# Substitutions in a minibinder against internalin

The target was an internalin from Bacteroidota.

Target sequence: MTKFSKSREKYLLEKYFNTKNKKNIPAYLSQFGCRDCDTTDEDLFFLTQYITEVNHLALGGTFVTEHGLQYLKKLNNVEYLDLRSMRLNDDNLDCILHFKNLEYLYIKFTDVTVNGISKILQSFSGLQTLIAEIPENESNFIELWQQQYPKVELIISLR

Starting binder sequence: LPENFDPKKTLRYDDKEYIVYGVQIDPDDPDLFEIYVVRKDTGEIKKGIAYREDVVYTAVMILQQ

This is the structural model for those sequences.
Amino acid sequence: MTKFSKSREKYLLEKYFNTKNKKNIPAYLSQFGCRDCDTTDEDLFFLTQYITEVNHLALGGTFVTEHGLQYLKKLNNVEYLDLRSMRLNDDNLDCILHFKNLEYLYIKFTDVTVNGISKILQSFSGLQTLIAEIPENESNFIELWQQQYPKVELIISLR
Amino acid sequence: LPENFDPKKTLRYDDKEYIVYGVQIDPDDPDLFEIYVVRKDTGEIKKGIAYREDVVYTAVMILQQ
Repeated sequence: MTKFSKSREKYLLEKYFNTKNKKNIPAYLSQFGCRDCDTTDEDLFFLTQYITEVNHLALGGTFVTEHGLQYLKKLNNVEYLDLRSMRLNDDNLDCILHFKNLEYLYIKFTDVTVNGISKILQSFSGLQTLIAEIPENESNFIELWQQQYPKVELIISLR
Repeated sequence: LPENFDPKKTLRYDDKEYIVYGVQIDPDDPDLFEIYVVRKDTGEIKKGIAYREDVVYTAVMILQQ
């Protein structure tokens, strides 16, 4: 997806930025998205043409696909990120690892493994809360992570 | 602000700092909280209901309004 019609662009500008003039779009948003909303890859692509920072980004339970998650690479900073039920996995995790100021991450119901969680914990020195799930037979990792990362609140479900 | 609330979190939104704290509302559902989103510089309070794992998300949605 590389281009929008003029009419489609104006529709999206009004929807997401409440403006008809793209010169009025800031590079920063305090918040974008909502959980279980109908946000798509097209919406995320459009957003990332203008916005470089989103403080609170909520994509969990939306229609954003594994392809659309790659658009997160265009953002420079996200501090609070909800990816509940998104198609995040250890192979595409690099789409978020550059968010060096990340403080909150929700990744339940994704395909991220204990290896991916370990990489997340290594990558985000300011992380305050991680919400994730792991297989019950790997629950020994929770204690190891708590010892190594004592400042991180781990809310870990067992499946 | 009570020190022993659980959850109790700091949160930044729109260049303002907030404290979010929860009070259990049902002893039979211990992860369900009434949450209070308090703006640190003014003391203004907004309220909501959230499970523990959703406290930050819910606080942001409350502040967005």

All structures, and all judgments of whether a substitution strengthened, weakened or preserved binding, were computed rather than measured.

Round 1. Arg12Gln/Glu53His/Gln64Thr was made in the starting design, the first reference. Binder Arg12 had formed salt bridges with target Glu79 and Glu103, binder Glu53 had paired with target Arg84 and Lys108, and binder Gln64 had hydrogen-bonded to target Gln31. With these substitutions made, the binder was predicted to bind worse, and they were dropped. The variant could not be placed reliably on the target. Losing complementary charges was a plausible cause, although no substitution was tested alone.

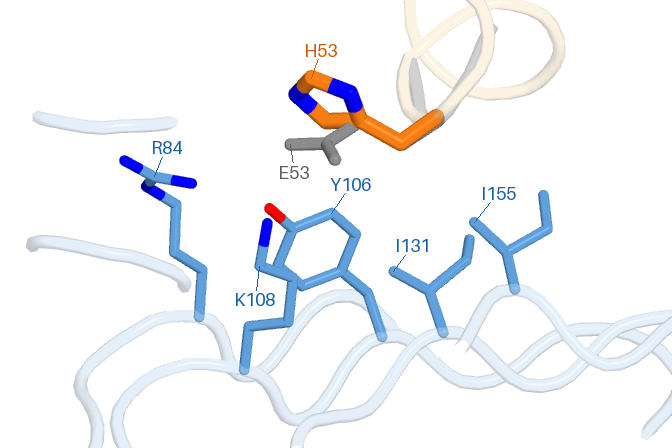
Glu53His overlaid on the reference pose, with the old side chain in gray, the new one in orange, and target residues including Arg84, Tyr106 and Lys108 in blue. Here and below, any dashes link polar atoms that lie close in one sampled model; the text counts only contacts that most of the models share.

Round 2. Asp54Tyr replaced a binder loop residue that had formed a salt bridge with target Arg35. Following this substitution, the binder was expected to bind less tightly, and Asp54 stayed. No dependable pose emerged, but a bulky, neutral ring was probably a poor replacement for a small carboxylate beside arginine.

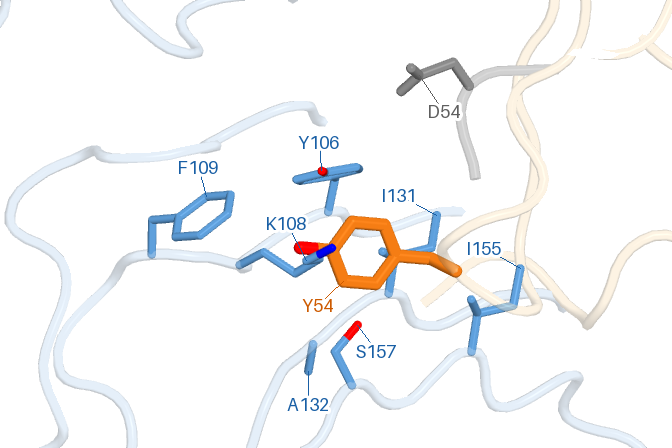
Asp54Tyr overlaid on the reference pose, with target Tyr106, Lys108, Phe109 and Ile131.

Round 3. Arg52Leu/Tyr57Trp/Gln64His changed the binder's loop and helix. Arg52 had grazed target Ile155, Tyr57 had lain against target Arg35 and Ala58 while hydrogen-bonding to the Arg35 backbone, and Gln64 had bonded to target Gln31. With all three in place, the modelled binder appeared roughly to match the reference, which was retained. Leu52 packed against target Ile155, and His64 both bonded to and rested on target Gln31. Trp57 left target Arg35 and lay against target Leu57 and Ala58. Added packing may have offset the lost hydrogen bond.

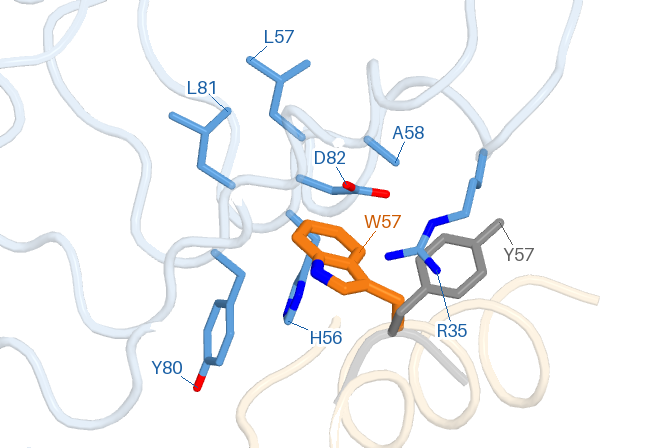
Tyr57Trp, with target Arg35, Leu57, Ala58 and Tyr80.

Round 4. Lys9Met/Leu11Pro/Glu53Trp altered the binder's first strand and the loop before its helix. Lys9 had paired with target Glu153, Leu11 had touched target Tyr80, and Glu53 had supplemented its salt bridges with hydrogen bonds to target Tyr104 and Tyr106. Introducing the set gave looser predicted binding, and it was discarded. The pose was uncertain. Lost charge pairs could have contributed, as could proline, which lacks a backbone hydrogen-bond donor and tends to disrupt strands.

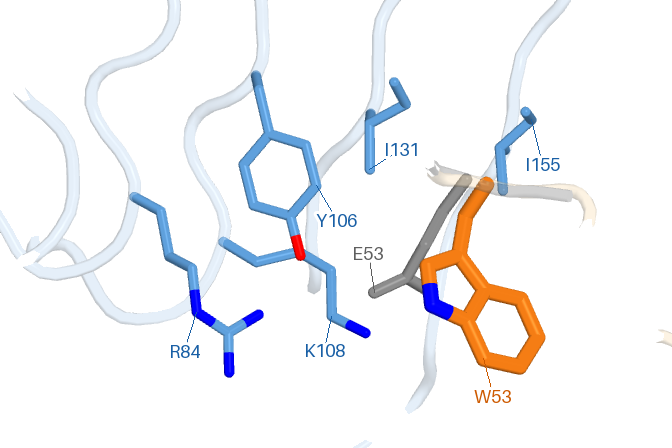
Glu53Trp overlaid on the reference pose, with target Arg84, Tyr106, Lys108 and Ile131.

Round 5. Val60Ser put a small polar side chain where the binder's helix had rested against target His56. Predicted binding after the substitution was worse than that of the reference, so valine remained. No trustworthy pose was obtained. In this background, serine may have given up nonpolar contact without securing anything in return.

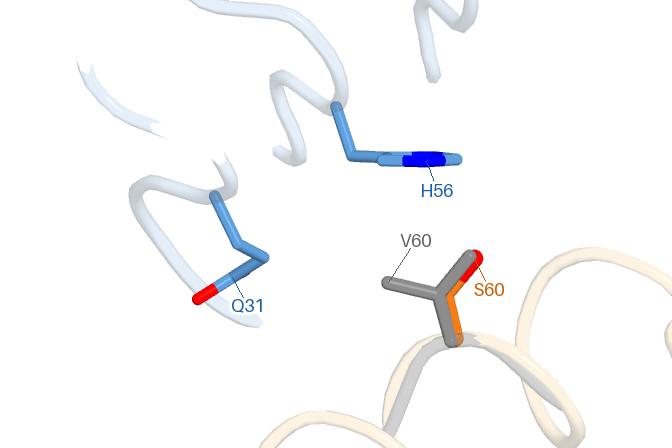
Val60Ser overlaid on the reference pose, with target Gln31 and His56.

Round 6. Gln64Arg changed the residue near the end of the binder's helix that had hydrogen-bonded to target Gln31. When it was applied, computed binding went up sharply, and the variant became the reference. Arg64 kept that bond, packed against target Gln31 and added a hydrogen bond to the backbone of target Gly33. Its length and guanidinium donors probably let it reach a carbonyl that glutamine had not, anchoring the helix end.

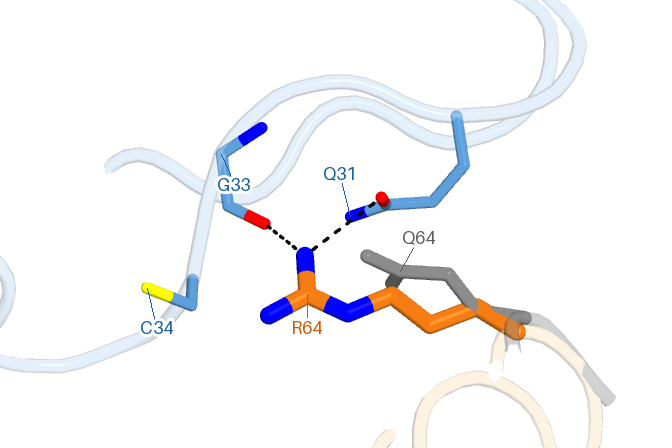
Gln64Arg, with target Gln31, Gly33 and Cys34.

Round 7. Tyr13Phe/Glu53Leu/Asp54His removed a hydroxyl and both acids preceding the binder's helix. Tyr13 had touched target Gln31 and His56, Glu53 had engaged target Tyr104, Tyr106, Lys108 and Ile131, and Asp54 had paired with target Arg35. Once these substitutions were made, the binder was predicted to bind far worse, and none was kept. Its placement was unresolved. Removing acids that faced basic target residues was a likely cost, but could not be separated from the effect of Tyr13Phe.

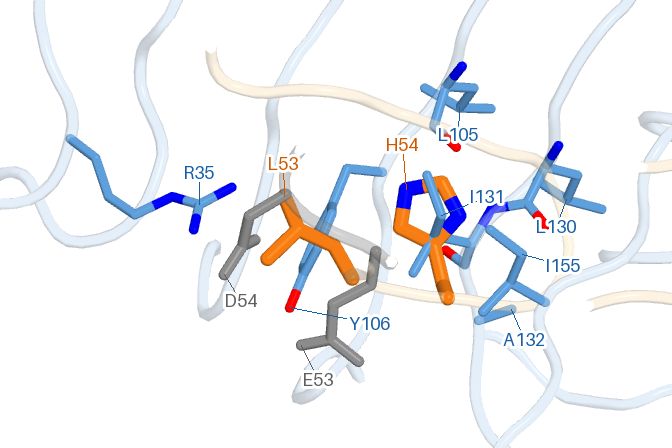
Glu53Leu/Asp54His overlaid on the reference pose, with target Arg35, Tyr106 and Ile131.

Round 8. Val60Ser was tried again, now in the binder carrying Arg64, where valine still lay against target His56. Following the substitution, this binder was expected to bind more tightly, and it became the reference. Ser60 stayed against target His56 and hydrogen-bonded to it, while binder Tyr13 gained contact with target Ser30. Only Gln64Arg distinguished this background from that of round 5, so a better-anchored helix may have held the serine where its hydroxyl could be used.

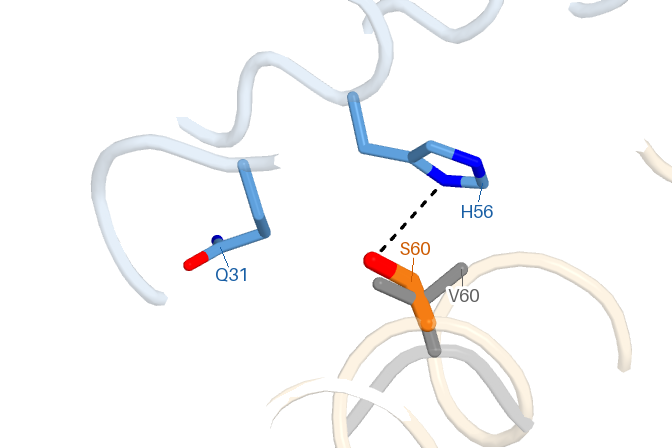
Val60Ser, with target Gln31 and His56.

Round 9. Asp54Leu exchanged the binder's salt-bridge partner for target Arg35 for a nonpolar residue of similar shape. With leucine in place, the modelled binder appeared to underperform the reference by a wide margin, and Asp54 was retained. No reliable complex was available to inspect. Together with round 2, the result suggested that this position needed its negative charge.

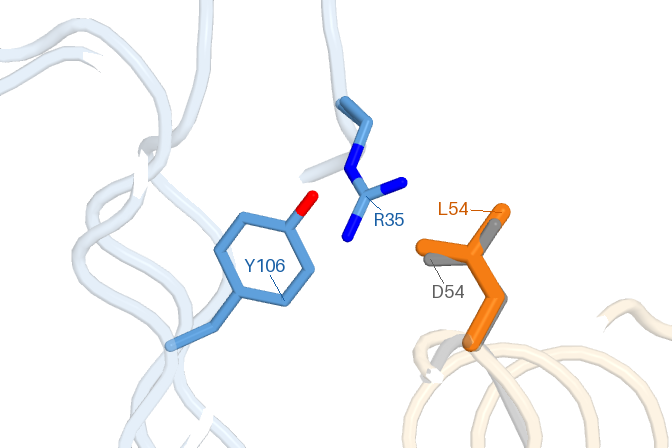
Asp54Leu overlaid on the reference pose, with target Arg35 and Tyr106.

Round 10. Tyr57Phe removed the hydroxyl from a binder helix residue that had bonded to the backbone of target Arg35 and packed against target Arg35 and Ala58. Introducing it gave much looser predicted binding, and the reference stood. The pose was uncertain, but the loss of a single oxygen pointed to the hydrogen bond. Tryptophan had managed without that bond in round 3, perhaps through different packing or its accompanying substitutions.

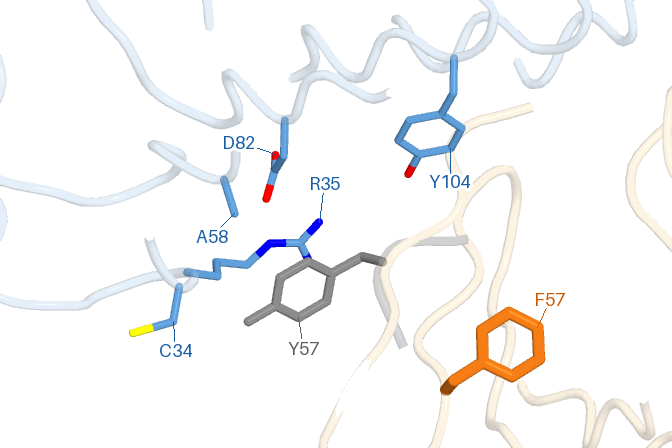
Tyr57Phe overlaid on the reference pose, with target Cys34, Arg35 and Ala58.

Round 11. Tyr57Ile placed a branched aliphatic residue at the same binder position, facing target Arg35 and Ala58. Computed binding after this substitution was far worse than that of the reference, and it was rejected. No pose could be trusted. Isoleucine presumably supplied neither tyrosine's hydrogen bond nor the broad surface of a large ring.

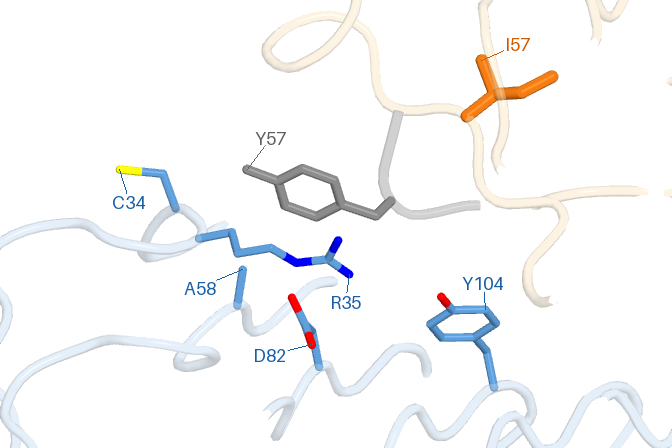
Tyr57Ile overlaid on the reference pose, with target Arg35, Ala58 and Asp82.

Round 12. Arg12Lys preserved a positive charge on the binder's first strand. Arg12 had formed salt bridges with target Glu79 and Glu103 and backbone hydrogen bonds with target His56 and Tyr80. When the substitution was applied, predicted binding went down steeply, so arginine stayed. The variant had no well-defined placement. Charge alone seemed insufficient, possibly because lysine's compact amino group could not span both glutamates as guanidinium did.

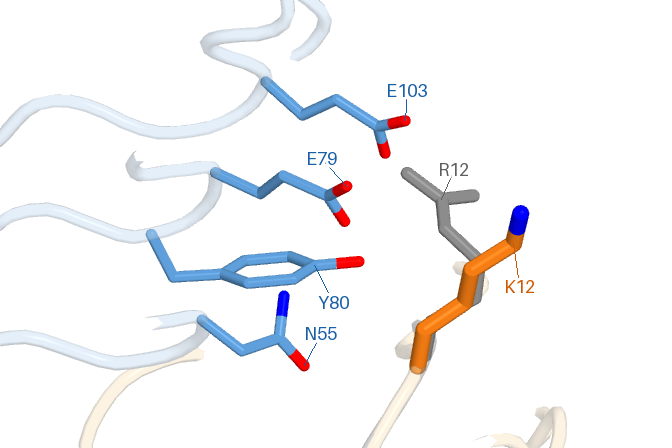
Arg12Lys overlaid on the reference pose, with target Asn55, Glu79, Tyr80 and Glu103.

Round 13. Leu11Met/Asp15Gly/Val56Ile changed a strand, a loop and the helix of the binder. Leu11 had contacted target His56 and Tyr80, Asp15 had only brushed target Tyr28, and Val56 had sat against target Tyr80 and Tyr104. With these substitutions made, the binder was predicted to bind better, and all three entered the reference. Each new residue kept its predecessor's partners, while binder Asp14 gained a backbone hydrogen bond to target Asn55. Glycine may have freed the loop to form that bond, and methionine and isoleucine may have fitted the aromatic surface more closely. Their separate contributions were unknown.

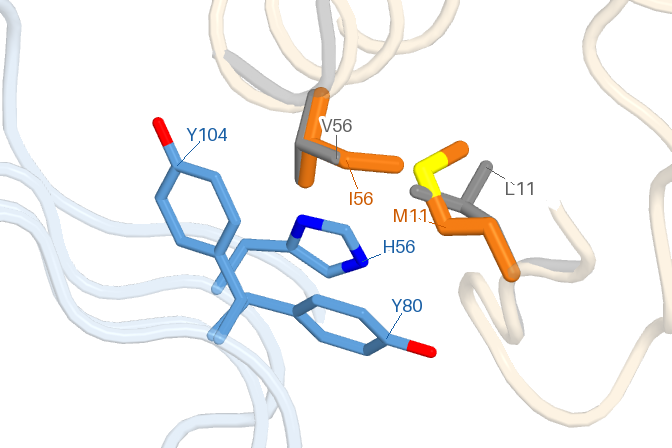
Leu11Met/Val56Ile, with target His56, Tyr80 and Tyr104.

Round 14. Tyr57Phe was repeated in the updated binder, where tyrosine still touched target Arg35 and Ala58 and bonded to the Arg35 backbone. Following the substitution, the binder was expected to bind much less tightly, and tyrosine was kept. Phe57 preserved the packing but lacked the hydrogen bond, and the bond from binder Asp14 to target Asn55 also disappeared. This supported the inference that the hydroxyl helped to seat the binder.

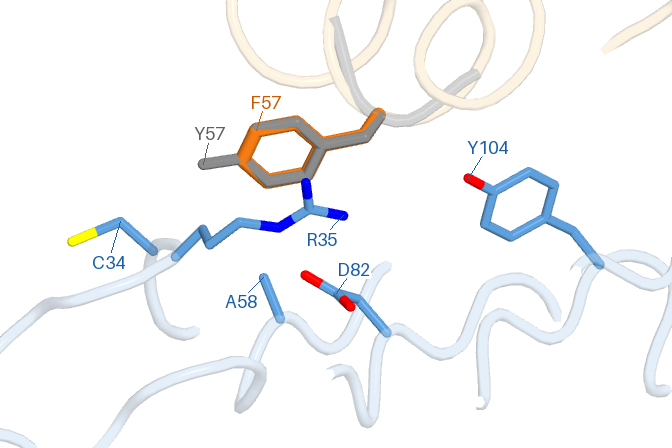
Tyr57Phe, with target Cys34, Arg35 and Ala58.

Round 15. Arg52Ala/Ile56Arg/Tyr57Phe combined the same hydroxyl removal with changes to binder Arg52, which had rested on target Ile155, and binder Ile56, which had met target Tyr80 and Tyr104. With the set in place, the modelled binder appeared to fall far short of the reference, which was unchanged. Its contacts could not be assigned. Tyr57Phe alone had caused a large predicted loss, so little could be concluded about the other two substitutions.

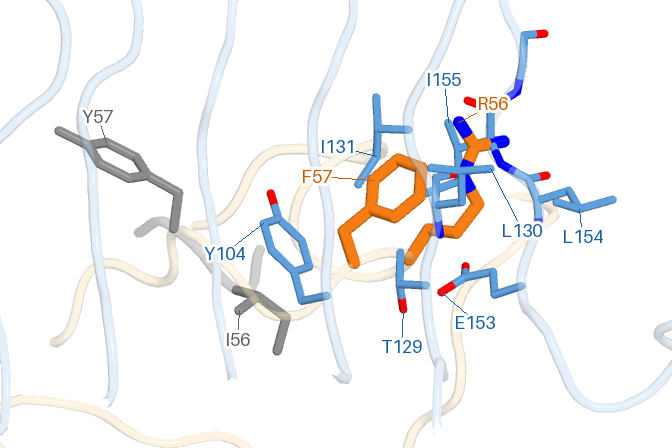
Ile56Arg/Tyr57Phe overlaid on the reference pose, with target Tyr104, Ile131, Glu153 and Ile155.

Round 16. Tyr13Phe/Phe33Tyr/Ser60Lys altered two binder strands and the helix. Tyr13 had touched target Ser30, Gln31 and His56, Phe33 had made no consistent target contact, and Ser60 had bonded to target His56. Introducing these gave much looser predicted binding, and they were set aside. No credible pose resulted. Lysine may have been too long for a site that had held valine and serine, though the aromatic substitutions could also have contributed.

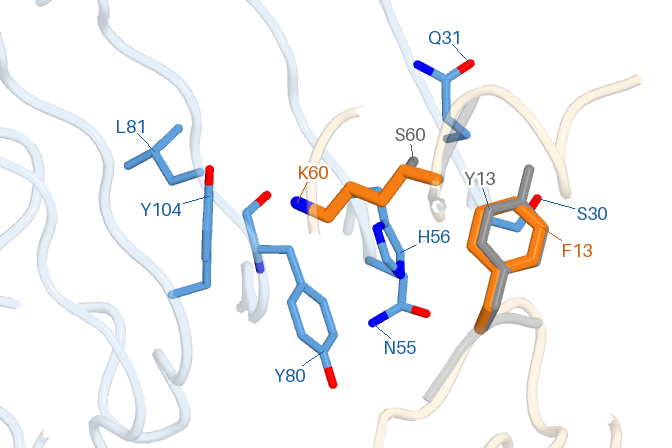
Tyr13Phe/Ser60Lys overlaid on the reference pose, with target Ser30, Gln31 and His56.

Round 17. Met11Leu/Ile56Ala/Arg64Gln restored two starting binder residues and shortened a third. Met11 had lain against target His56 and Tyr80, Ile56 against target Tyr80 and Tyr104, and Arg64 against target Gln31 while bonding to the target's Gly33 backbone. Predicted binding afterwards was far worse than that of the reference, and the variant was dropped. The pose was unreliable. Undoing the gain of round 6 and reducing the packing against the tyrosines were both plausible causes.

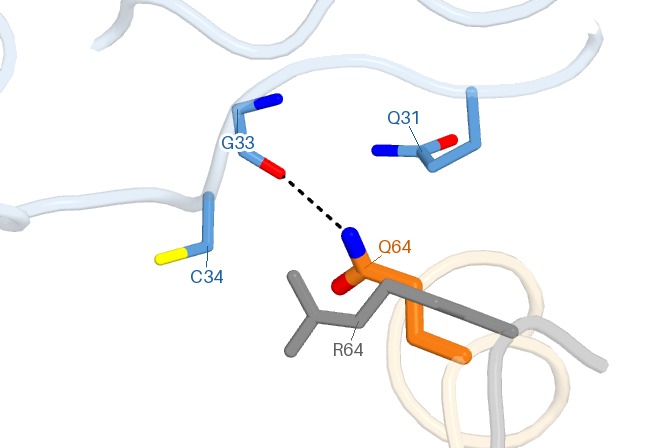
Arg64Gln, with target Gln31, Gly33 and Cys34.

Round 18. Arg52Glu reversed the charge of the binder loop residue that had rested on target Ile155. When it was applied, computed binding went down, and arginine was retained. Glu52 still touched target Ile155 but lay close to target Glu153, so repulsion between the carboxylates was the likely cost. That reading fitted the apparent tolerance of neutral leucine in round 3.

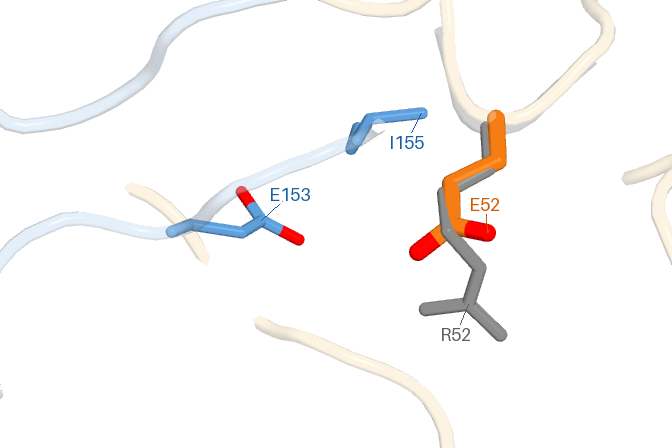
Arg52Glu, with target Glu153 and Ile155.

Round 19. Tyr57Leu/Met61Gln/Arg64Ser changed one face of the binder's helix. Tyr57 and Arg64 had bonded to the target backbone at Arg35 and Gly33, respectively, and Met61 had packed against target Gln31. With these substitutions made, the binder was predicted to bind worse, and the reference stood. Leu57 retained only packing against target Arg35, Gln61 merely grazed target Cys34, and Ser64 touched target Gln31 without bonding to Gly33. Binder Asp14 also lost its bond to target Asn55. The missing hydrogen bonds probably mattered, although no single substitution could be blamed.

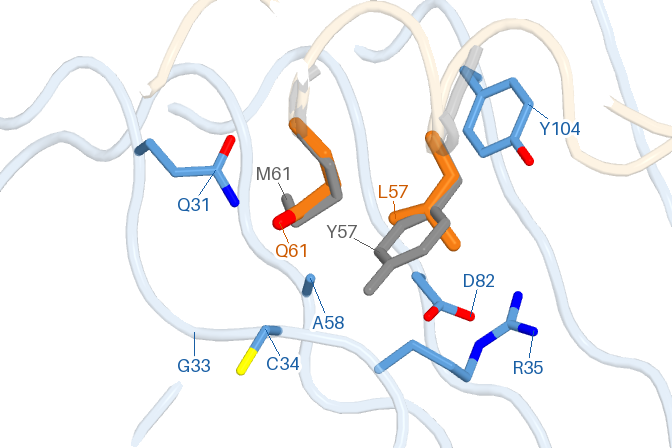
Tyr57Leu/Met61Gln, with target Gln31, Cys34, Arg35 and Ala58.

The best design overall was the reference established in round 13, carrying Leu11Met/Asp15Gly/Val56Ile/Val60Ser/Gln64Arg. It was predicted to bind far better than the starting design, and its interface was modelled with confidence.

Final binder sequence: LPENFDPKKTMRYDGKEYIVYGVQIDPDDPDLFEIYVVRKDTGEIKKGIAYREDVIYTASMILRQ

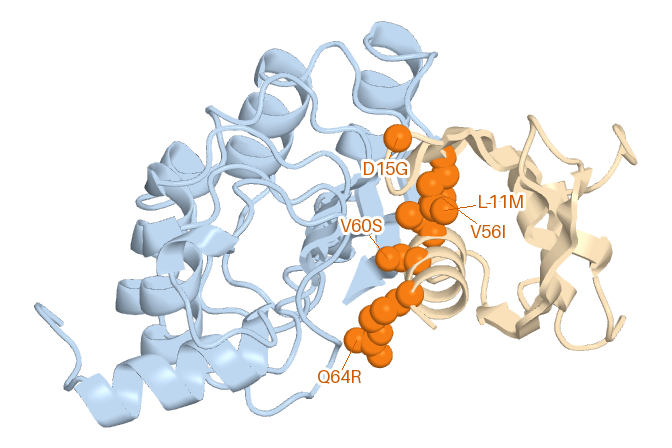
The whole final complex, with the target in pale blue, the binder in pale orange and side chains that differ from the start as orange spheres.

The predictions favored a binder helix that hydrogen-bonded to the target backbone, through Tyr57 to target Arg35 and through Arg64 to target Gly33. They favored a small residue at binder position 60 beside target His56, with serine preferred over valine only once Arg64 was present. Nonpolar side chains at binder positions 11 and 56 suited the target's His56, Tyr80 and Tyr104 surface, where methionine and isoleucine did best as a set with Gly15. Binder Tyr13 and Met61 supplied packing around target Gln31.

The predictions also favored matched charges: binder Arg12 against target Glu79 and Glu103, and binder Asp54 against target Arg35. Binder Glu53 and Lys9, opposite target Lys108 and Glu153, seemed worth keeping, although they were changed only in combinations. The clearest things to avoid in the binder were lysine at 12, an acid at 52, loss of the acid at 54, and phenylalanine or isoleucine at 57.